# A nanobody against a cyanobacterial antitoxin

The target was the antitoxin component of a toxin-antitoxin system from Cyanophyceae, or possibly one domain of it.

Target sequence: MANKKYQSIKEIAQRFDLDKTDVKHLFGISESTQFRYEKQNPILKDAVVDRLERFNRITKLALELFEDEVETKRWLSTPKTALSGETPLMALATDAGAKKVEAMLYRAEYGMFG

Starting nanobody: EVQLVESGGGLVQPGGSLRLSCAASGFTVSDAIISWVRQAPGKGLEWIGRIGKKGNAKYNPSLKSLVTISRDNSKNTLYLQMNSLRAEDTATYYCAKRDVERNIYGDGPGAGYWGQGTTVTVSS

The predicted pose of the binder on its target:
């Protein structure tokens, strides 16, 4: 029963090169709130934790499939026609977008399966 | 240039075993992710598994108990060991290498370079 703290958001923001606008989009944390949270490192609200866990689940899947962090980050940051021009990374802001990205990843792997 | 040549196919009896080879040239096998894929007559492509850069393999769950993928870096060659072969394993077997740039701009990781395949027939 570990409580997630804002440090977890900072770590993924550094890993995936997310600026304050990206963090706001993906996790619903305004830039002013991010400024305060960097000082306080509070326990995250449940809704933010749910978004973080979804983000981590899909990005972990991508890393496992590409087996290369640079390639994975490039893919995640490259706009996709299948996402109407949105990047896979930004699509993770919603459950619907995350489901589409997950389906894209499994379909690419599954195409080699079948 | 990138080339993959499969070999070792042939006629084998049900219950038998066979080891296929994938000889690579134009790249170092330990720098790439390479998959084994098969296509039964009249059927679509079926992914068997892949071997990663560190030599770890991942398999199609429905085939996991029947196949083993390995690599010999000194020969720049991959292998597919198949055991307990059945008639439904009759197929052309391909090895396939990813194209990094295509994967970046595509919908996900997928093969870019294919060998010509080697045919396995499992029959009495």
């Amino acid at each position: 029963m570990a409580n997630k703290k804002y440090q977890s958001i900072k770590e993924i923001a550094q890993r995936f090169d997310l600026d304050k606008t990206d963090v706001k989009h993906l996790f619903g944390i305004s830039e002013s709130t991010q400024f305060r949270y960097e000082k306080q490192n509070p326990i995250l609200k449940d809704a933010v934790v749910d978004r973080l866990e979804r983000f981590n689940r899909i990005t972990k899947l991508a890393l496992e499939l590409f087996e290369d962090e640079v390639e994975t980050k490039r893919w995640l940051s490259t706009p996709k026609t299948a996402l109407s021009g949105e990047t896979p990374l930004m699509a993770l802001a919603t459950d619907a977008g995350a489901k589409k990205v997950e389906a894209m990843l499994y379909r690419a792997e599954y195409g080699m399966f079948g | 240039e990138v080339q993959l040549v499969e070999s070792g196919g042939g006629l084998v009896q049900p219950g038998g075993s066979l080891r296929l080879s994938c000889a690579a040239s134009g790249f170092t096998v330990s720098d790439a992710i390479i998959s084994w894929v098969r296509q039964a007559p009249g059927k679509g492509l079926e992914w068997i598994g892949r071997i990663g850069k560190k030599g770890n393999a991942k398999y199609n769950p429905s085939l996991k108990s029947l196949v083993t993928i390995s690599r010999d870096n000194s020969k720049n060659t991959l292998y597919l060991q198949m055991n307990s072969l059945r008639a439904e394993d009759t197929a052309t077997y391909y090895c396939a290498k990813r194209d990094v740039e295509r994967n970046i701009y595509g919908d996900g990781p997928g093969a870019g370079y294919w060998g010509q395949g080697t045919t396995v027939t499992v029959s009495s």

The site spanned helices and loops in the target's C-terminal half. It combined nonpolar side chains, including Leu65, Phe66, Trp75, Ala108 and Met112, with charged ones such as Glu67, Glu71, Arg74, Lys80 and Glu109.

All structures and effects on binding described here came from computation, not from experiment. Each variant was made from the best design so far, called the template. Replacements always refer to the nanobody, which is numbered sequentially rather than by an antibody scheme.

## CDR2, CDR3 and the surface around target Leu65

With R50L/R98M/P109F, computed binding went down. Binder Arg50 had formed salt bridges with target Glu67 and Glu109, Arg98 had hydrogen-bonded to the backbone of target Leu65, and Pro109 had rested on target Leu65, Phe66 and Ala108. The variant could not be placed reliably, but neither leucine nor methionine can supply an arginine's polar bonds, which may have contributed.

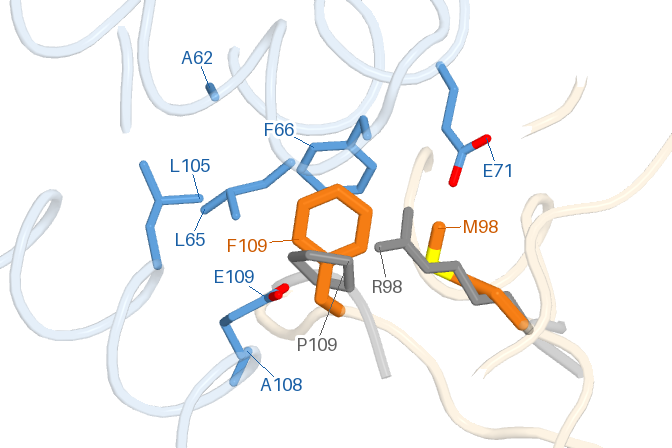
P109F and R98M are overlaid on the template's pose near target Leu65, Phe66 and Ala108, with old side chains gray, new ones orange and target residues blue. In every panel, a dashed line is a polar contact in that particular model; the text goes by what most predictions agree on, which may be fewer bonds.

A57T left computed binding about the same. Neither side chain at this CDR2 position kept steady contact with the target. Elsewhere, binder Asn56 gained a hydrogen bond to target Glu67, while binder Asp107 lost its salt bridge to target Arg107. The replacement was not kept.

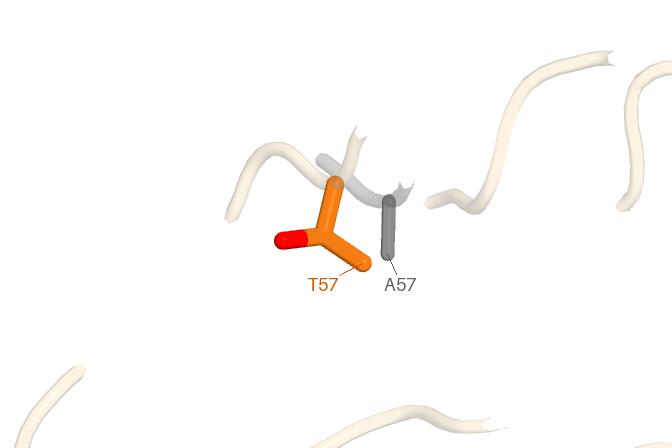
A57T is shown, with no target residue near enough to draw.

Computed binding went down for R50Y/G108I/G110H. Tyrosine removed the positive charge facing target Glu67 and Glu109, and large side chains replaced CDR3 glycines that had only grazed the target. Lost charge pairing or crowding could have been responsible, though no dependable pose emerged to distinguish them.

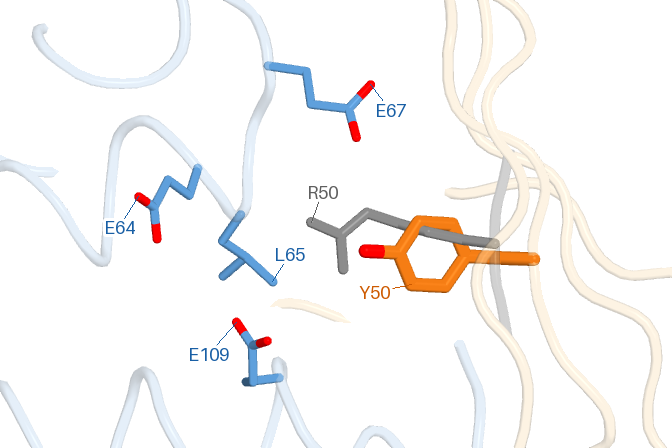
R50Y is shown with target Glu64, Leu65, Glu67 and Glu109.

After G112H, computed binding was essentially unchanged. The histidine reached target Met112, where glycine had made no lasting contact, but the backbone of binder Gly106 lost its hydrogen bonds to target Trp75 and Lys80. Gains and losses may have cancelled, and the template stayed as it was.

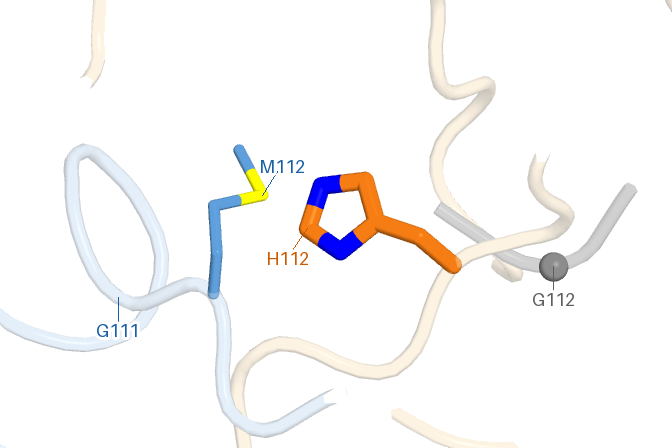
G112H is shown beside target Gly111 and Met112.

G52N/R98I/G108W sent computed binding down. Binder Gly52 had lain at the edge of target Glu67, and Gly108 near target Phe66, Trp75 and Ala108. Enlarging them may have strained the loops, while isoleucine could not reproduce the arginine's bond to the target Leu65 backbone. The variant's placement remained uncertain.

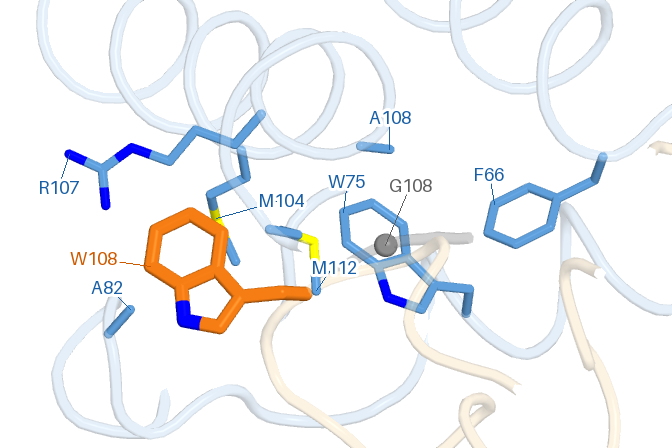
G108W is shown among target Phe66, Trp75, Met104 and Ala108.

Computed binding went down sharply with D107I/G108W/P109V. Binder Asp107 had touched target Met104 and paired with target Arg107, a pairing unavailable to isoleucine. Replacing the adjacent glycine and proline probably also altered the bend of CDR3, although the model gave no trustworthy geometry to confirm this.

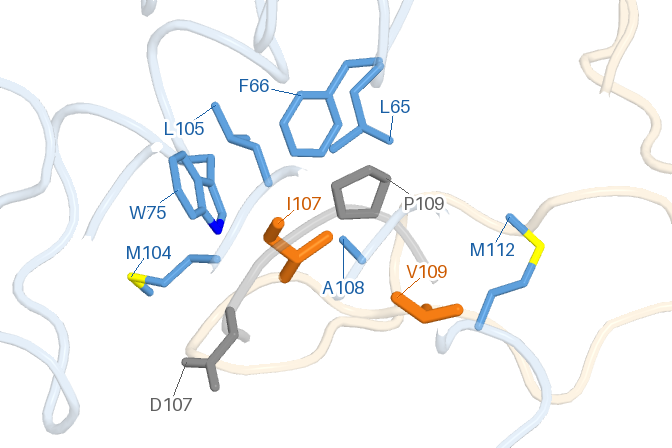
D107I and P109V are shown with target Leu65, Phe66, Met104 and Ala108.

With R98F/V100P/N103L, computed binding went up substantially, and this variant became the template. Binder Phe98 lay against target Leu65 and Phe66, in place of the arginine's hydrogen bond. Pro100 retained the contact with target Glu71 and added Phe66. Whereas binder Asn103 had merely brushed the surface, Leu103 covered target Leu65, Phe66 and Ala108, and its backbone bonded to target Trp75 and Lys80, as binder Gly106 had done before.

Better burial of the nonpolar patch probably outweighed the loss of the salt bridge between binder Lys53 and target Asp68. Because the replacements arrived together, their individual shares could not be separated.

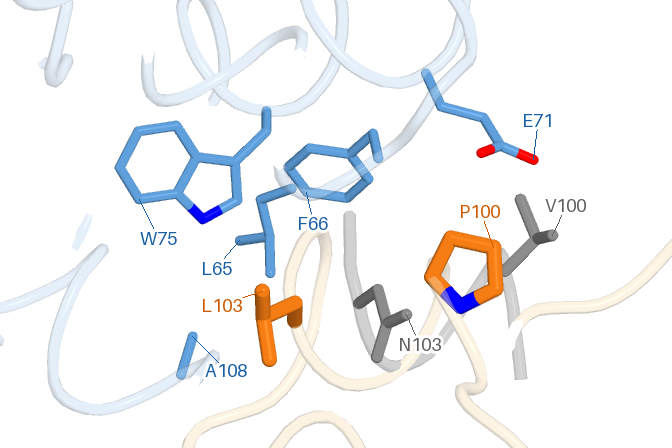
N103L and V100P are shown with target Leu65, Phe66, Glu71, Trp75 and Ala108.

## The loops facing target Glu67 and Arg74

I33L/G52N/I104H brought computed binding down steeply. Binder Ile33 in CDR1 had contacted target Phe66 and Glu67, while Ile104 had fitted among target Phe66, Glu71, Arg74 and Trp75. A flat, more polar histidine may have suited that space poorly, but without a reliable pose the cause stayed unresolved.

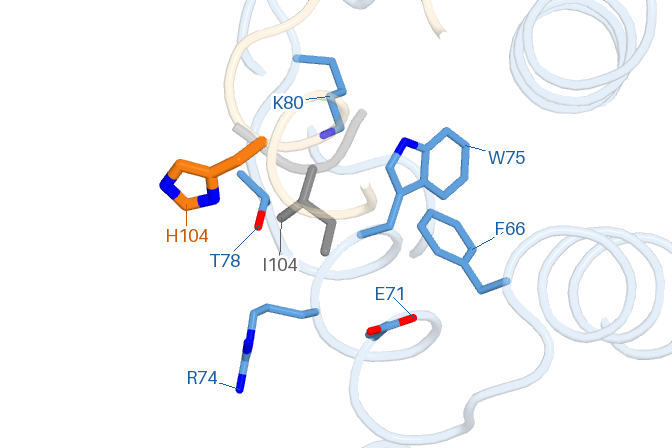
I104H is overlaid on the template's pose near target Phe66, Glu71, Arg74 and Trp75.

For G52A/Y105M/D107T, computed binding went down by a wide margin. The nanobody shifted: Tyr105 had leaned on target Arg74, whereas Met105 met target Arg107, Gly111 and Phe113. Binder Ala52 pressed on target Glu67, and binder position 107 had no steady partner before or after. Binder Ile33 lost target Glu67 and Arg50 lost target Leu65, suggesting that the new contacts came at the expense of better ones.

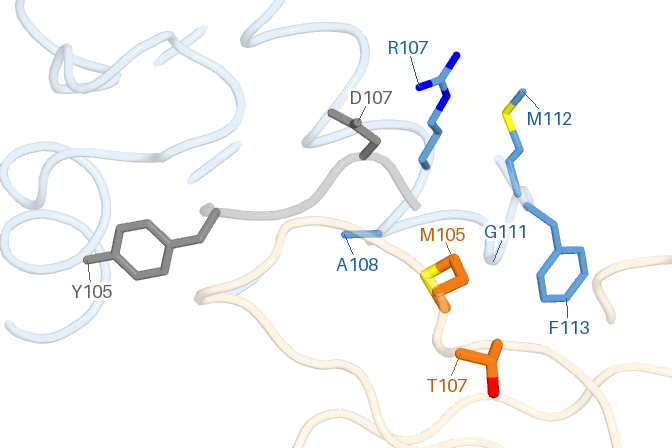
Y105M and D107T are shown near target Arg107, Gly111 and Phe113, with the template overlaid on the new pose.

R50S/P100L/L103K drove computed binding far down. Serine lacked the reach and charge of binder Arg50, leucine replaced the proline beside target Phe66 and Glu71, and lysine put a charge where binder Leu103 had covered nonpolar residues. Any of these could have been costly; no convincing complex was predicted.

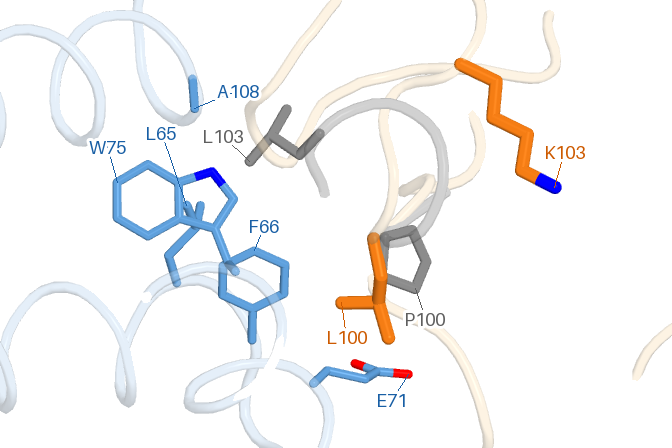
L103K and P100L are overlaid on the template's pose near target Leu65, Phe66, Glu71 and Ala108.

Computed binding went up with Y105Q, which was carried forward. The tyrosine had rested on target Arg74, whereas glutamine only skimmed Arg74 and Lys80. Binder Glu101 now formed a salt bridge with that arginine, and framework Trp47 gained contact with target Met112. Removing the ring may have freed the arginine for a charged partner.

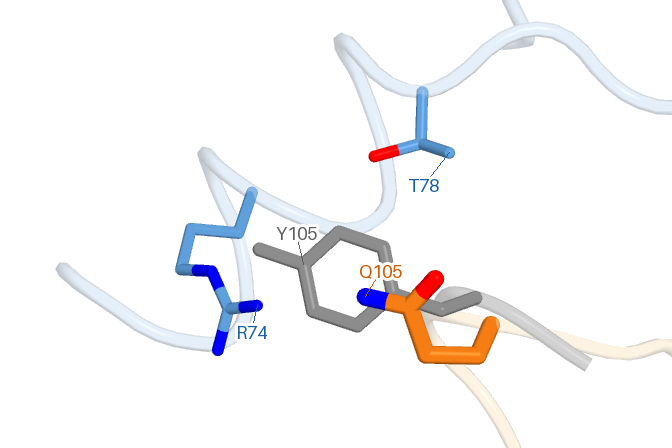
Y105Q is shown beside target Arg74 and Thr78.

## Target Phe66 and its surroundings

With R50N/F98I/L103V, computed binding went down heavily. In a shifted pose, binder Asn50 and Ile98 scarcely reached target Met112 and made none of their predecessors' contacts around target Leu65. Val103 kept only target Ala108. Binder Ile104 moved onto target Leu65, Met104 and Ala108, apparently without compensating for the smaller side chains.

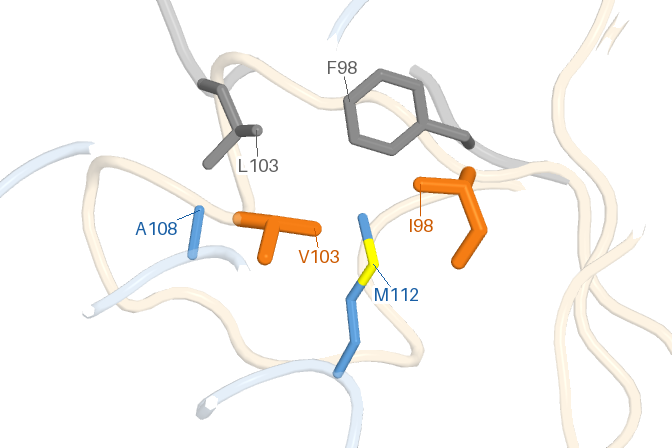
L103V and F98I are shown near target Ala108 and Met112, with the template overlaid on the new pose.

I33F/K53M/I104Y took computed binding a long way down. Aromatic rings replaced the isoleucines that had touched target Phe66, and methionine removed a positive charge near target Glu67. The rings may have been too bulky, although the variant's position was too uncertain to tell.

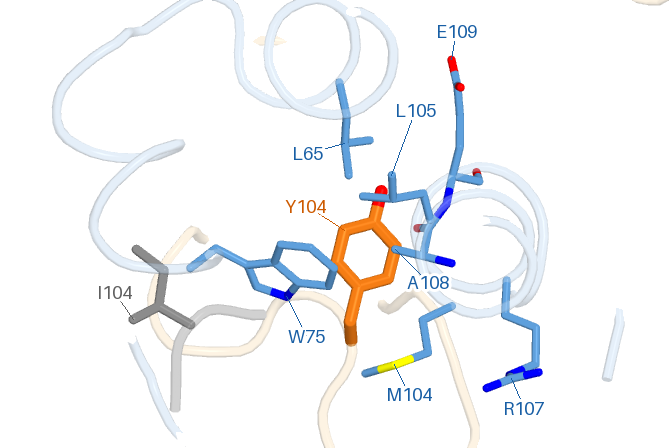
I104Y is overlaid on the template's pose with target Leu65, Trp75, Met104 and Ala108.

Computed binding went down markedly for K53N/E101Q/L103M. Binder Asn53 preserved the backbone bond to target Glu67, but neutral Gln101 gave up the salt bridge to target Arg74. Met103 still touched target Phe66 and Ala108, exchanging Leu65 for Trp75. The missing charge pair and altered nonpolar fit were both plausible causes.

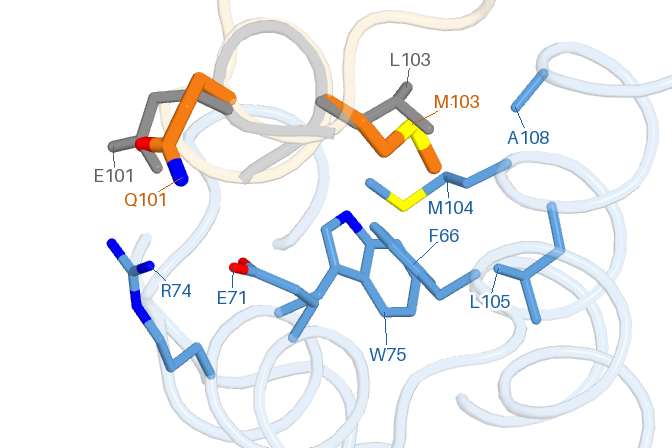
L103M and E101Q are shown with target Phe66, Arg74, Trp75 and Ala108.

Under G106E/P109E/G110I, computed binding went down greatly. Binder Pro109 had lain on target Gly111 and Met112, and Gly106 had grazed target Lys80; neither glutamate found a steady partner. Ile110 gained contact with target Ala108 and Met112, but binder Trp47 lost that methionine. Replacing the glycines and proline may have disturbed the loop's shape.

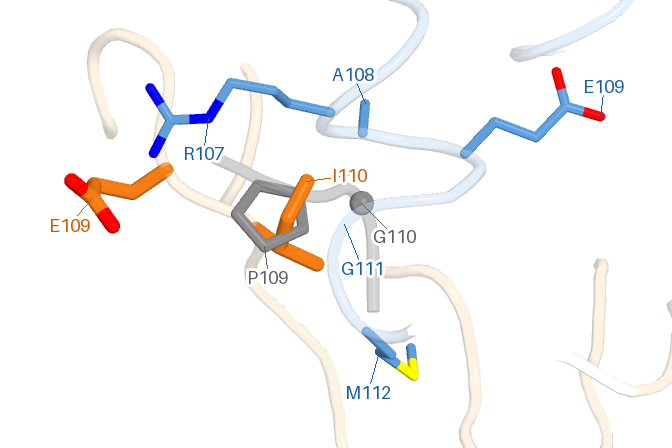
P109E and G110I are shown near target Ala108, Gly111 and Met112, with the template overlaid on the new pose.

The single replacement I33N moved computed binding down. Asparagine hydrogen-bonded to the backbone of target Leu65 but surrendered the isoleucine's packing against target Phe66 and Glu67. Binder Trp47 and Arg50 also lost some packing. The new polar bond seemed a poor exchange for nonpolar contact.

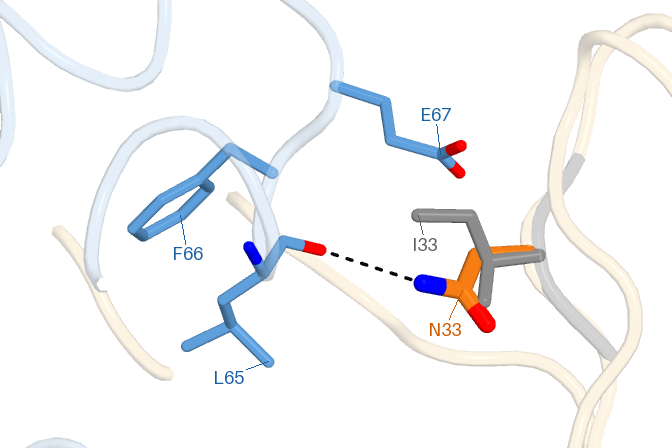
I33N is shown with target Leu65, Phe66 and Glu67.

Computed binding went down strongly with I33M/F98Y/G108S. Binder Met33 touched target Leu65 instead of Phe66 and Glu67, and Tyr98 left target Leu65 and Phe66 for Phe113. Binder position 108 remained without a steady contact. The tyrosine hydroxyl may have been hard to bury, though its effect was not isolated.

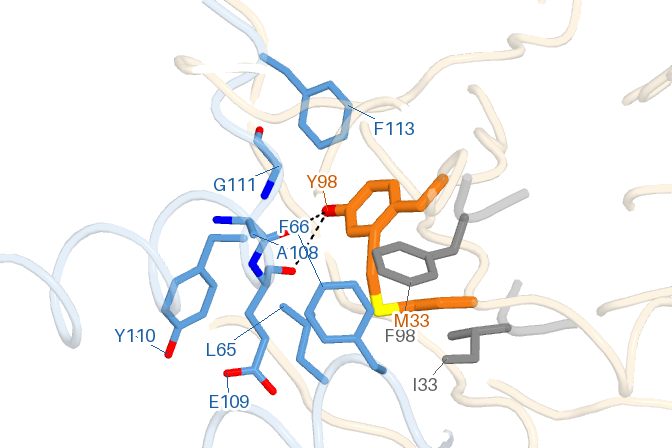
F98Y and I33M are shown with target Leu65, Phe66 and Phe113.

F98V alone pushed computed binding far down. Valine made no lasting contact where phenylalanine had covered target Leu65 and Phe66. The nanobody shifted, and its Arg50 lost hydrogen bonds to the backbone of target Glu64 and Leu65. The ring therefore appeared both to cover the patch and to hold neighbouring contacts in register.

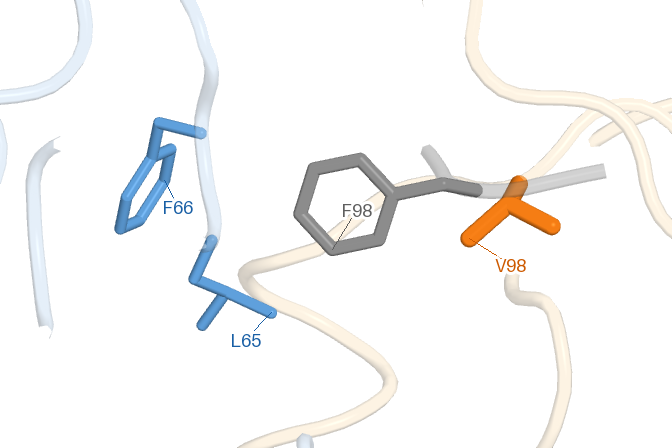
F98V is shown beside target Leu65 and Phe66.

With S35T/P100V/G112H, computed binding went up, and the replacements were kept. Binder Val100, the starting residue, touched target Phe66 and Glu71 as proline had, while binder positions 35 and 112 had no steady contact before or after. These local contacts did not explain the gain.

Elsewhere, framework Leu45 reached target Met112, and the backbones of binder Lys54 and Gly106 bonded to target Glu67 and Lys80, respectively. Binder Phe98 and Ile104 lost contact with target Phe66, so the interface may have settled slightly differently as a whole.

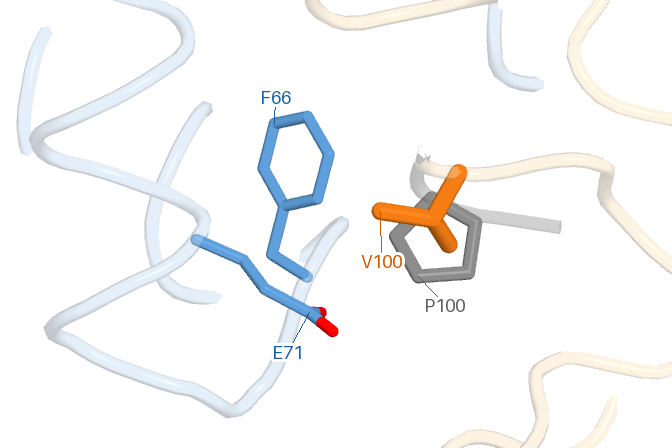
P100V is shown beside target Phe66 and Glu71.

## The whole interface

That variant was the best overall, with a confidently predicted interface and computed binding far above the start. Its net replacements were S35T/R98F/N103L/Y105Q/G112H.

Final nanobody: EVQLVESGGGLVQPGGSLRLSCAASGFTVSDAIITWVRQAPGKGLEWIGRIGKKGNAKYNPSLKSLVTISRDNSKNTLYLQMNSLRAEDTATYYCAKFDVERLIQGDGPGAHYWGQGTTVTVSS

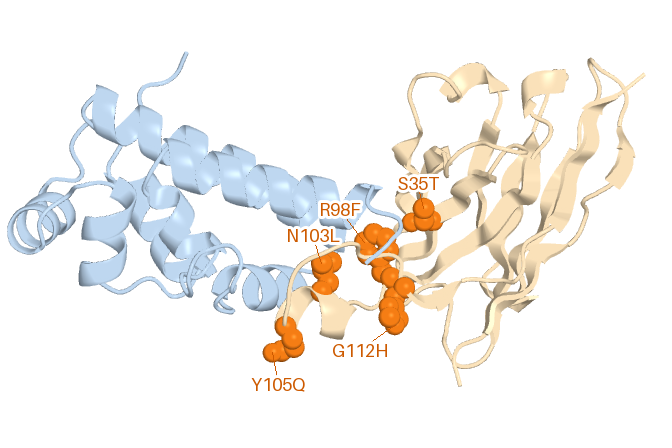
The final complex is shown with the target pale blue, the binder pale orange and side chains differing from the start as orange spheres.

The predictions favored nonpolar cover for target Leu65, Phe66 and Ala108. The clearest evidence was for phenylalanine at binder position 98 and isoleucine at 33, each tested by a single replacement. Binder Leu103 and Ile104 added aliphatic packing and backbone bonds to target Lys80, although they were only changed in combinations. Valine and proline both served at binder position 100, and framework Val37, Leu45, Trp47 and Trp114 gathered around target Met112.

Around this core, the models favored complementary charges: binder Arg50 against target Glu67 and Glu109, Lys53 against target Asp68 and Glu71, Glu101 against target Arg74, and Asp107 against target Arg107. Glutamine was preferred to tyrosine at binder position 105.

The predictions argued against shrinking binder Phe98 to valine or turning Ile33 into asparagine. Less directly, they disfavored removing the charge of binder Arg50 or Glu101, placing a charge at 103 or a ring at 104, and replacing Pro109 or the glycines at 52, 106, 108 and 110.